Mutations in a minibinder against a Sulfolobaceae C2H2-type domain-containing protein

The target was a C2H2-type domain-containing protein from Sulfolobaceae.

Target sequence: MTNESIKYIAIKMLADKAYVVDAIYSYLVEGERPSVLAYKYGITKHTIRGNIMRFVEKAGGEGRARKLIALVKQSNAKVSPIVYKSDGMYTCLLCNEKLDEGKLEKHITTKHKAELQRAINYIMSKVEGKKKQEEANKKEVVVNA

Starting binder sequence: NERRRQARRFGRILLNFIDEGYLAESIARLFATYKKRFPHYAESGELREIERKLEAAAREEAQ

The predicted pose of the binder on its target:
């Protein structure tokens, strides 16, 4: 699994865009249609497909992307946003800067690198722990069969 | 006043994050920022409740 794909997830969670992570899971693992996801989350199909495509590219392919997003969801890796929306604008909870939605990810990557790295490390740790658990369970099932 | 309303909103956000099960260490850093920004509310019962819940969540994470 690649550091860039985990970074993508961390940025989405910190930016109050965890719904993107959920949409990627629904598409790649549950096989949900982009039209249904667009309706559910109130965004365009183009936006849904774009987010999925970028994540798949960073993960190194659809198979790897599916495995990673499944582990993220199954491990319950949850990092809080560091921004909140009020009156059409976002405010950063760490530095109190007012931000347009389109500026959230750049703000996080340039102004809060330490917090981003902590989120990456946490998600990576949860994913690796779940992966090792699944490998151990797989060996146990083979032995008992 | 506006500053009091902002403090209450931020406090409710932190309580929600705790209840949603987000990483307590991350919430603690937000809470430290909150206390620095709104020092007149550090002794309020609401802030003590946030602190209590966050400490409990942190203990669970350590296990």
């Amino acid at each position: 699994m690649t550091n860039e794909s985990i970074k993508y997830i961390a940025i989405k969670m910190l930016a109050d865009k965890a719904y993107v992570v959920d949409a990627i899971y629904s598409y790649l693992v549950e096989g949900e249609r982009p039209s249904v996801l667009a309706y559910k989350y109130g965004i365009t199909k183009h936006t849904i497909r774009g987010n999925i495509m970028r994540f798949v590219e960073k993960a190194g392919g659809e198979g790897r992307a599916r495995k990673l997003i499944a582990l993220v969801k199954q491990s319950n890796a949850k990092v809080s946003p560091i921004v909140y929306k009020s009156d059409g604008m976002y405010t950063c909870l760490l530095c109190n800067e007012k931000l347009d939605e389109g500026k959230l990810e750049k703000h996080i990557t340039t102004k809060h690198k330490a917090e981003l790295q902590r989120a990456i490390n946490y998600i990576m740790s949860k994913v690796e722990g779940k992966k090792k658990q699944e490998e151990a369970n797989k060996k146990e099932v083979v032995v008992n069969a | 006043n506006e500053r009091r309303r902002q403090a209450r909103r931020f406090g409710r956000i932190l309580l929600n994050f705790i209840d949603e099960g987000y990483l307590a260490e991350s919430i603690a850093r937000l809470f430290a920022t909150y206390k620095k920004r709104f020092p007149h509310y550090a002794e309020s019962g609401e802030l003590r409740e946030i602190e209590r819940k966050l400490e409990a969540a942190a203990r669970e994470e350590a296990q």

All structures and binding effects described here were predicted by computation, not measured.

Leu30→Val + Arg37→Leu greatly reduced predicted binding relative to the starting design, the initial reference. In binder helix 2, Leu30 had rested against target Leu93 and Leu94, and Arg37 had hydrogen-bonded to target Asn96. The mutant could not be placed reliably, so poorer packing and a lost polar anchor were only possible explanations.

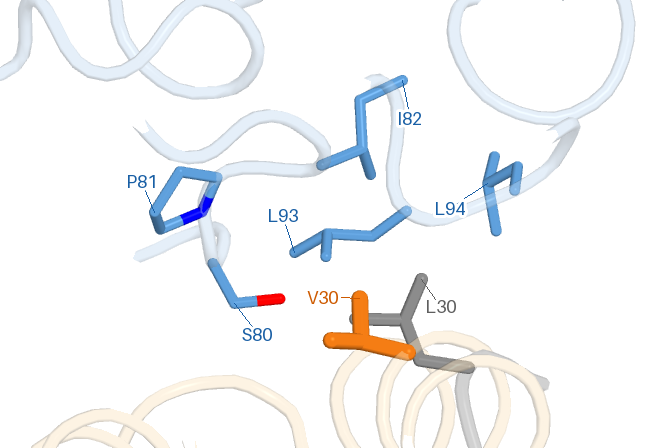
Leu30→Val is shown near target Leu93 and Leu94, with the old side chain gray, the new one orange and target residues blue. Dashes in these pictures mark polar contacts in a single prediction; a bond that most other predictions lack is treated as absent in the text.

Glu20→Gly + Leu23→Met was predicted to be deleterious. Met23 preserved the binder loop's contacts with target Lys78 and Tyr122. Gly20, in helix 1, kept a backbone hydrogen bond to Lys78 but lost the salt bridge, which may have outweighed a new bond from binder Glu61 to Tyr122.

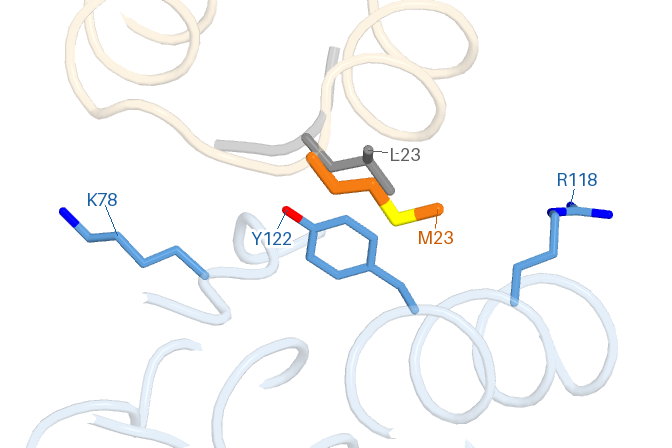
Leu23→Met is shown with target Lys78, Arg118 and Tyr122.

Ser26→Gln + Phe38→Tyr improved predicted binding and became the reference. In helix 2, Ser26 had scarcely reached the target, whereas the longer glutamine lay against target Val79 and Ser80 and hydrogen-bonded to the Ser80 backbone and side chain. Binder Ile13 also gained contact with target Leu93, and binder Arg37 bonded to the backbone of target Leu93 and Leu94. Loop residue 38 made no lasting contact in either form, making Gln26 the likelier contributor.

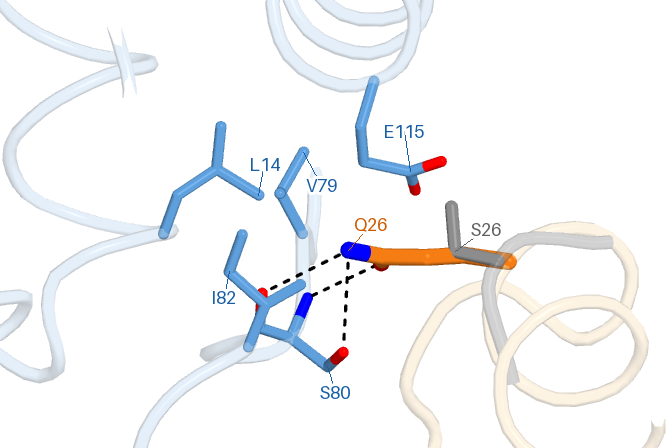
Ser26→Gln is shown with target Val79, Ser80 and Glu115.

Phe17→His + Leu23→Pro gave a predicted gain and was carried forward. In helix 1, Phe17 had covered target Ser80, Pro81 and Leu93; histidine retained the Pro81 contact and hydrogen-bonded to Ser80. Proline, which has no backbone NH, lost the loop's backbone bond to target Lys78 but nestled against it and target Tyr122. Binder Gln26 exchanged the Ser80 side chain for the Lys78 backbone, suggesting that the polar partners had been favorably rearranged.

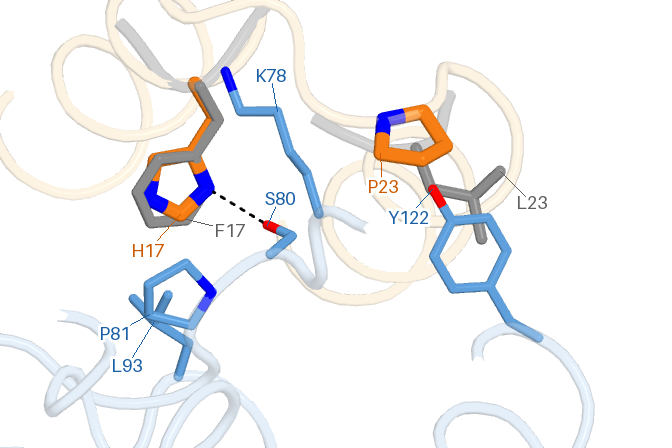
Phe17→His + Leu23→Pro is shown with target Lys78, Ser80, Pro81 and Tyr122.

For Phe10→Tyr + Arg29→His + Leu30→Pro, predicted affinity was much lower. Tyr10, in helix 1, added a bond to the backbone of target Leu93. In helix 2, His29 replaced the salt bridge to target Glu115 with hydrogen bonds to it and target Arg118. Pro30 still touched the target leucines but may have destabilized the helix.

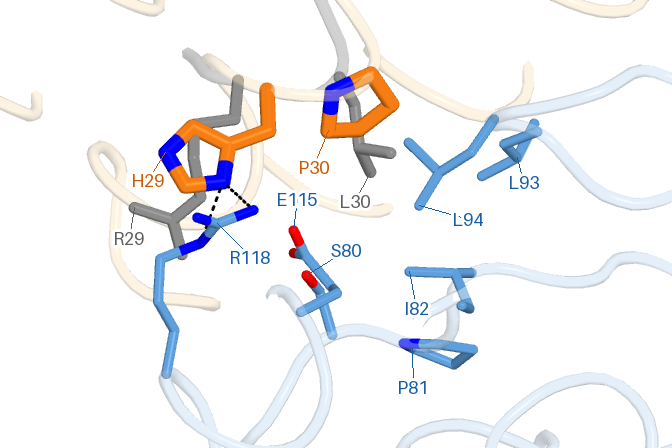
Arg29→His + Leu30→Pro is shown with target Leu93, Leu94, Glu115 and Arg118.

Gln26→Ile + Arg37→Leu caused a large predicted loss, with no dependable model of the complex. Both original side chains had hydrogen-bonded to the target backbone, which hydrocarbon side chains cannot do, and this probably contributed.

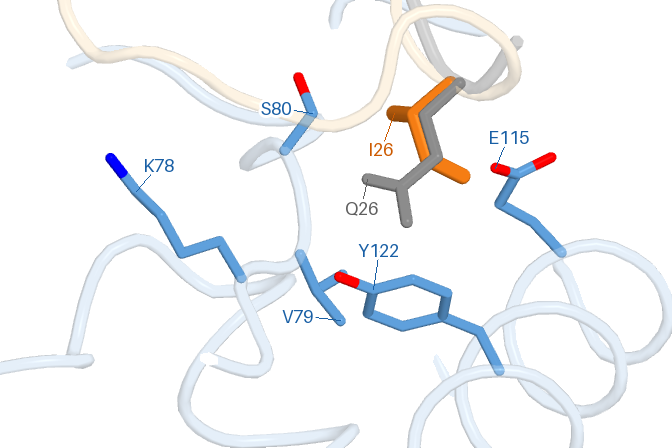
Gln26→Ile is overlaid on the reference pose near target Lys78, Val79 and Ser80.

Arg9→Ser + Phe10→Leu + Arg29→Lys was predicted to be strongly deleterious. In helix 1, the short Ser9 largely lost arginine's contact with target Tyr84, although Leu10 touched both Tyr84 and target Leu93. Lys29 lost the salt bridge to target Glu115 while remaining near target Arg118, possibly leaving charge repulsion uncompensated.

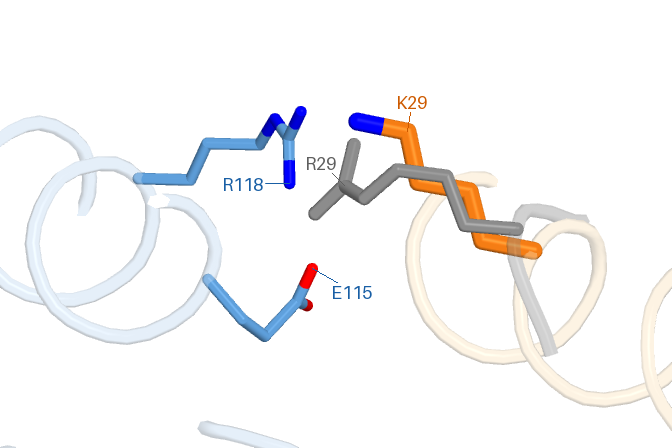
Arg29→Lys is shown with target Glu115 and Arg118.

With Leu30→Trp + Thr33→Leu, predicted binding was reduced. Leu33 kept threonine's contact from helix 2 to target Leu94. Trp30 reached target Ser80, Ile82 and Glu115 but left Leu93, and binder Gln26 lost its bond to target Lys78. The bulky ring may have disturbed the surrounding fit.

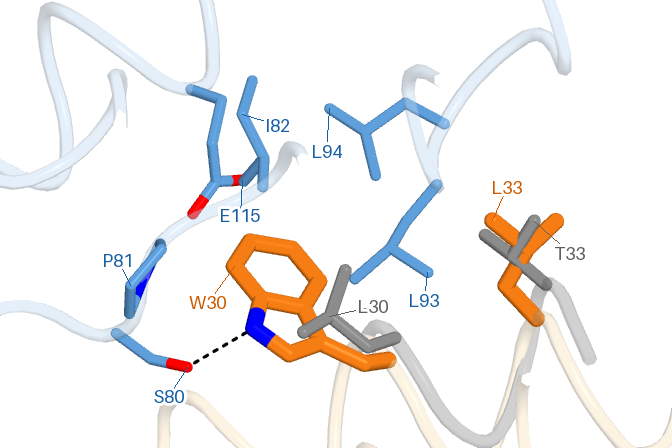
Leu30→Trp + Thr33→Leu is shown with target Ser80, Ile82, Leu93 and Leu94.

His17→Val + Gln26→Tyr + Arg29→Lys sharply lowered predicted affinity. It replaced the hydrogen-bonding partners of target Ser80 together with the salt-bridge partner of target Glu115. The binding geometry became uncertain, and the effects could not be separated.

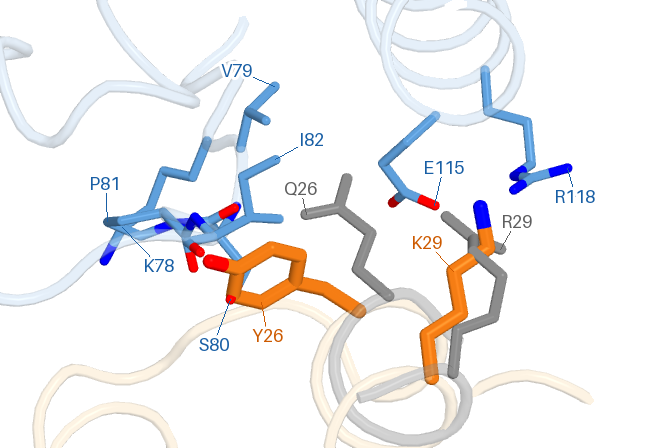
Gln26→Tyr + Arg29→Lys is overlaid on the reference pose near target Ser80, Glu115 and Arg118.

Gly21→Ala + Tyr38→Arg produced a large predicted loss. These loop positions had only grazed target Lys78 and Asn96, respectively, and neither replacement made a lasting contact. Binder Ile13 lost target Leu93, and binder Gln26 lost its Lys78 bond while gaining packing against target Ser80. The contacts explained the size of the loss poorly; the loop may have needed glycine's flexibility.

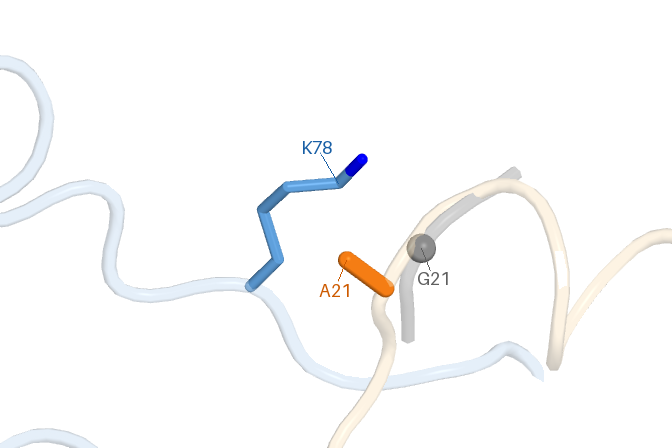
Gly21→Ala is shown with target Lys78.

Arg9→His + Tyr22→Phe + Leu30→Ser greatly reduced predicted binding and left the binder without a reliable placement. Loop residue Tyr22 had lain along target Lys78 through Pro81, and Arg9 against target Tyr84. Because phenylalanine retains the ring, putting a small polar serine opposite the target leucines seemed the harsher change, though no mutation was isolated.

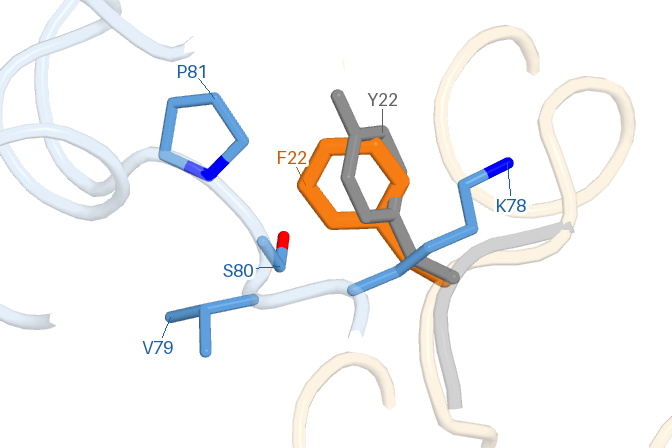
Tyr22→Phe is overlaid on the reference pose beside target Lys78 through Pro81.

Arg9→Ile + His17→Tyr + Gln26→Ser was predicted to be roughly neutral, and the reference was retained. Ile9 still met target Tyr84, while Ser26 gave up glutamine's bonds to the target backbone. Compensation may have come from Tyr17, which covered target Ser80 and Pro81 and bonded to the Pro81 backbone, and from binder Arg5, which gained a hydrogen bond to target Ser86 and a salt bridge to target Asp87.

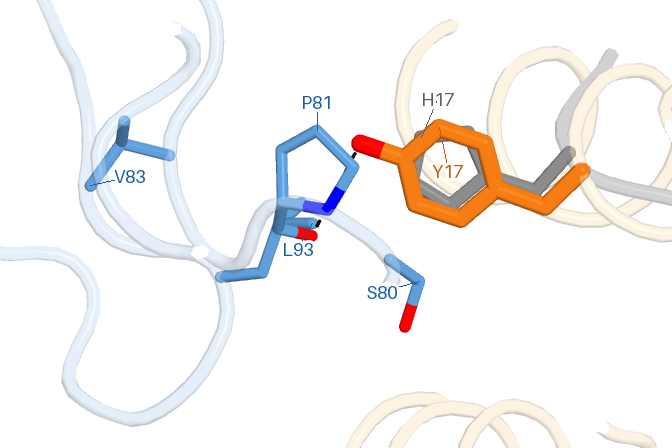
His17→Tyr is shown with target Ser80, Pro81, Val83 and Leu93.

For Gln6→Asp + Gln26→Glu + Arg37→Lys, predicted affinity was far lower, and no trustworthy complex emerged. Gln6, in helix 1, had only brushed target Asn96. Charged glutamate cannot donate hydrogen bonds as glutamine does, and lysine lacks arginine's broad donor group, so bonding to the target backbone may have suffered.

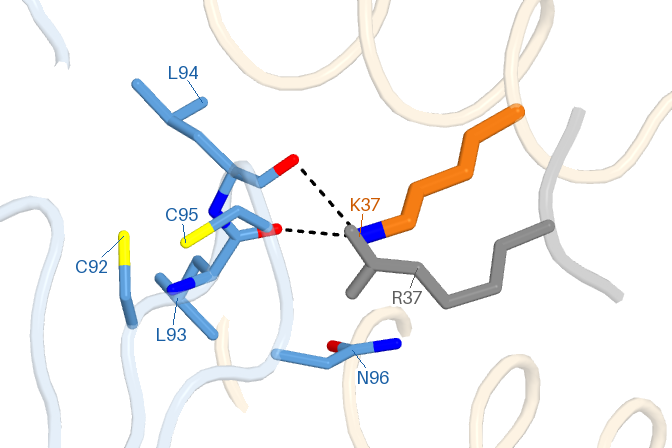
Arg37→Lys is shown with target Leu93, Leu94 and Asn96.

Ile27→Gln + Arg29→Glu + Arg37→His was predicted to be highly deleterious, with the binder's position unresolved. Ile27, in helix 2, had made little target contact. Glu29 would put a negative charge near target Glu115, and His37 was perhaps too short to reach the backbone that arginine had held.

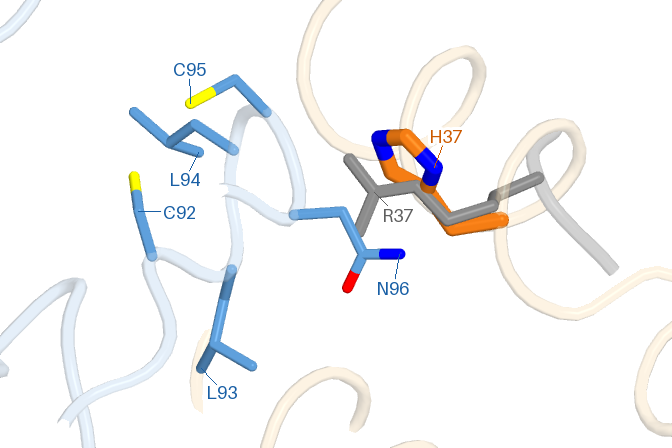
Arg37→His is shown with target Leu93, Leu94 and Asn96.

Glu20→Asp + Gln26→Arg + Leu30→Met brought a large predicted loss and no credible binding geometry. Glu20 had bonded to target Lys78 through the backbone, which aspartate could preserve. A long, positive Arg26 near Lys78, or a poorer fit of Met30 against the target leucines, was a more plausible cause.

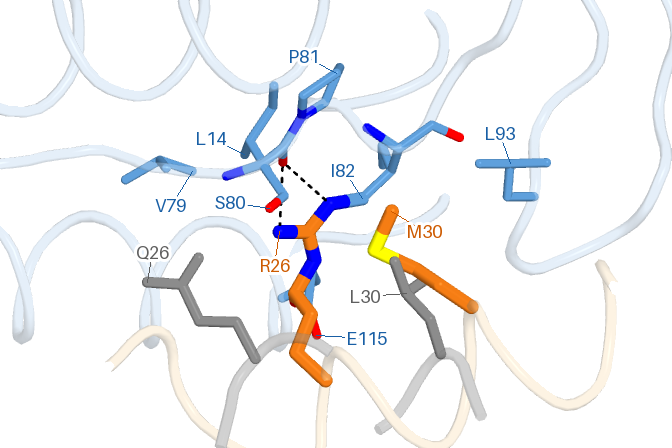
Gln26→Arg + Leu30→Met is shown with target Val79, Ser80, Ile82 and Leu93.

Ile27→Val + Thr33→Val + Tyr41→Glu was predicted to be beneficial and became the reference. Position 27 still only skimmed target Ser80, position 33 still met target Leu94, and loop position 41 still lacked a stable contact. The contacts therefore did not explain the gain, although replacing threonine's hydroxyl with a methyl may have suited the nonpolar Leu94.

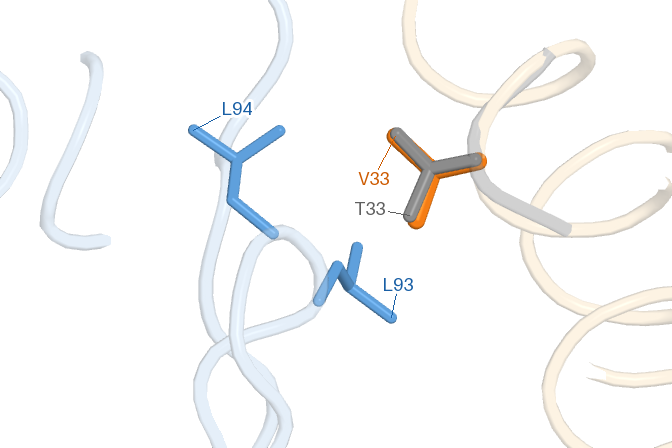
Thr33→Val is shown with target Leu93 and Leu94.

Gln26→Glu + Tyr34→Met + Leu47→Ile lowered predicted affinity. Glu26 touched target Val79 and kept a bond to the target Ser80 backbone but lost the one to Lys78, consistent with removal of the amide donor. Positions 34 and 47, in helices 2 and 3, had no persistent target contacts but could have affected the binder's fold.

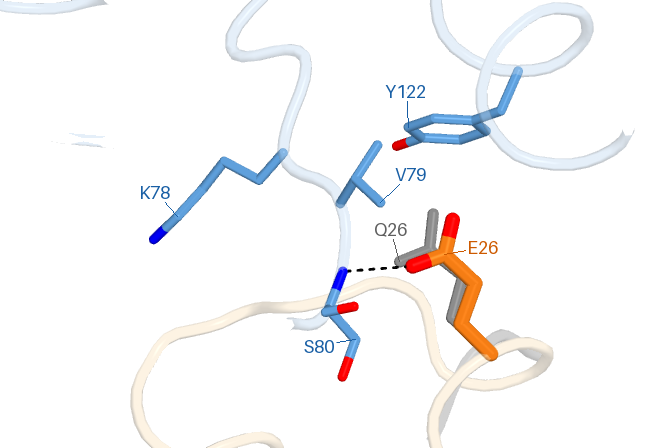
Gln26→Glu is shown with target Lys78, Val79 and Ser80.

The best design carried Phe17→His + Leu23→Pro + Ser26→Gln + Ile27→Val + Thr33→Val + Phe38→Tyr + Tyr41→Glu. Its predicted binding was greatly improved over the start, and its interface was modelled with confidence.

Final binder sequence: NERRRQARRFGRILLNHIDEGYPAEQVARLFAVYKKRYPHEAESGELREIERKLEAAAREEAQ

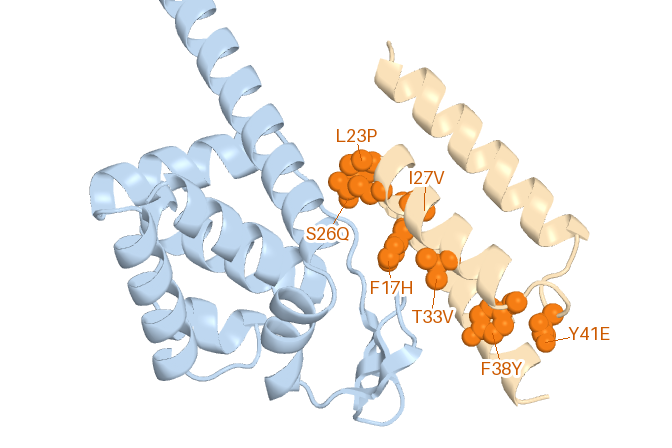
The final complex is shown with the target pale blue, the binder pale orange and the mutated side chains as orange spheres.

Overall, the predictions favored nonpolar packing on target Leu93 and Leu94, supplied by binder Phe10, Ile13, Leu30 and Val33, with binder Arg9 and Ile13 against target Tyr84. Along target Lys78 to Pro81, they favored packing from binder Tyr22 and Pro23, a hydrogen-bonding ring at position 17, and an amide at 26, although serine there was tolerated alongside other mutations. Arginine was preferred at binder position 29, to pair with target Glu115, and at 37, to bond to the backbone of the target leucines. Since mutations always came in combination, the cautions were tentative: the predictions disfavored replacing either of these arginines, even with lysine, changing Leu30 or Gly21, and placing charged or bulky hydrophobic residues at position 26.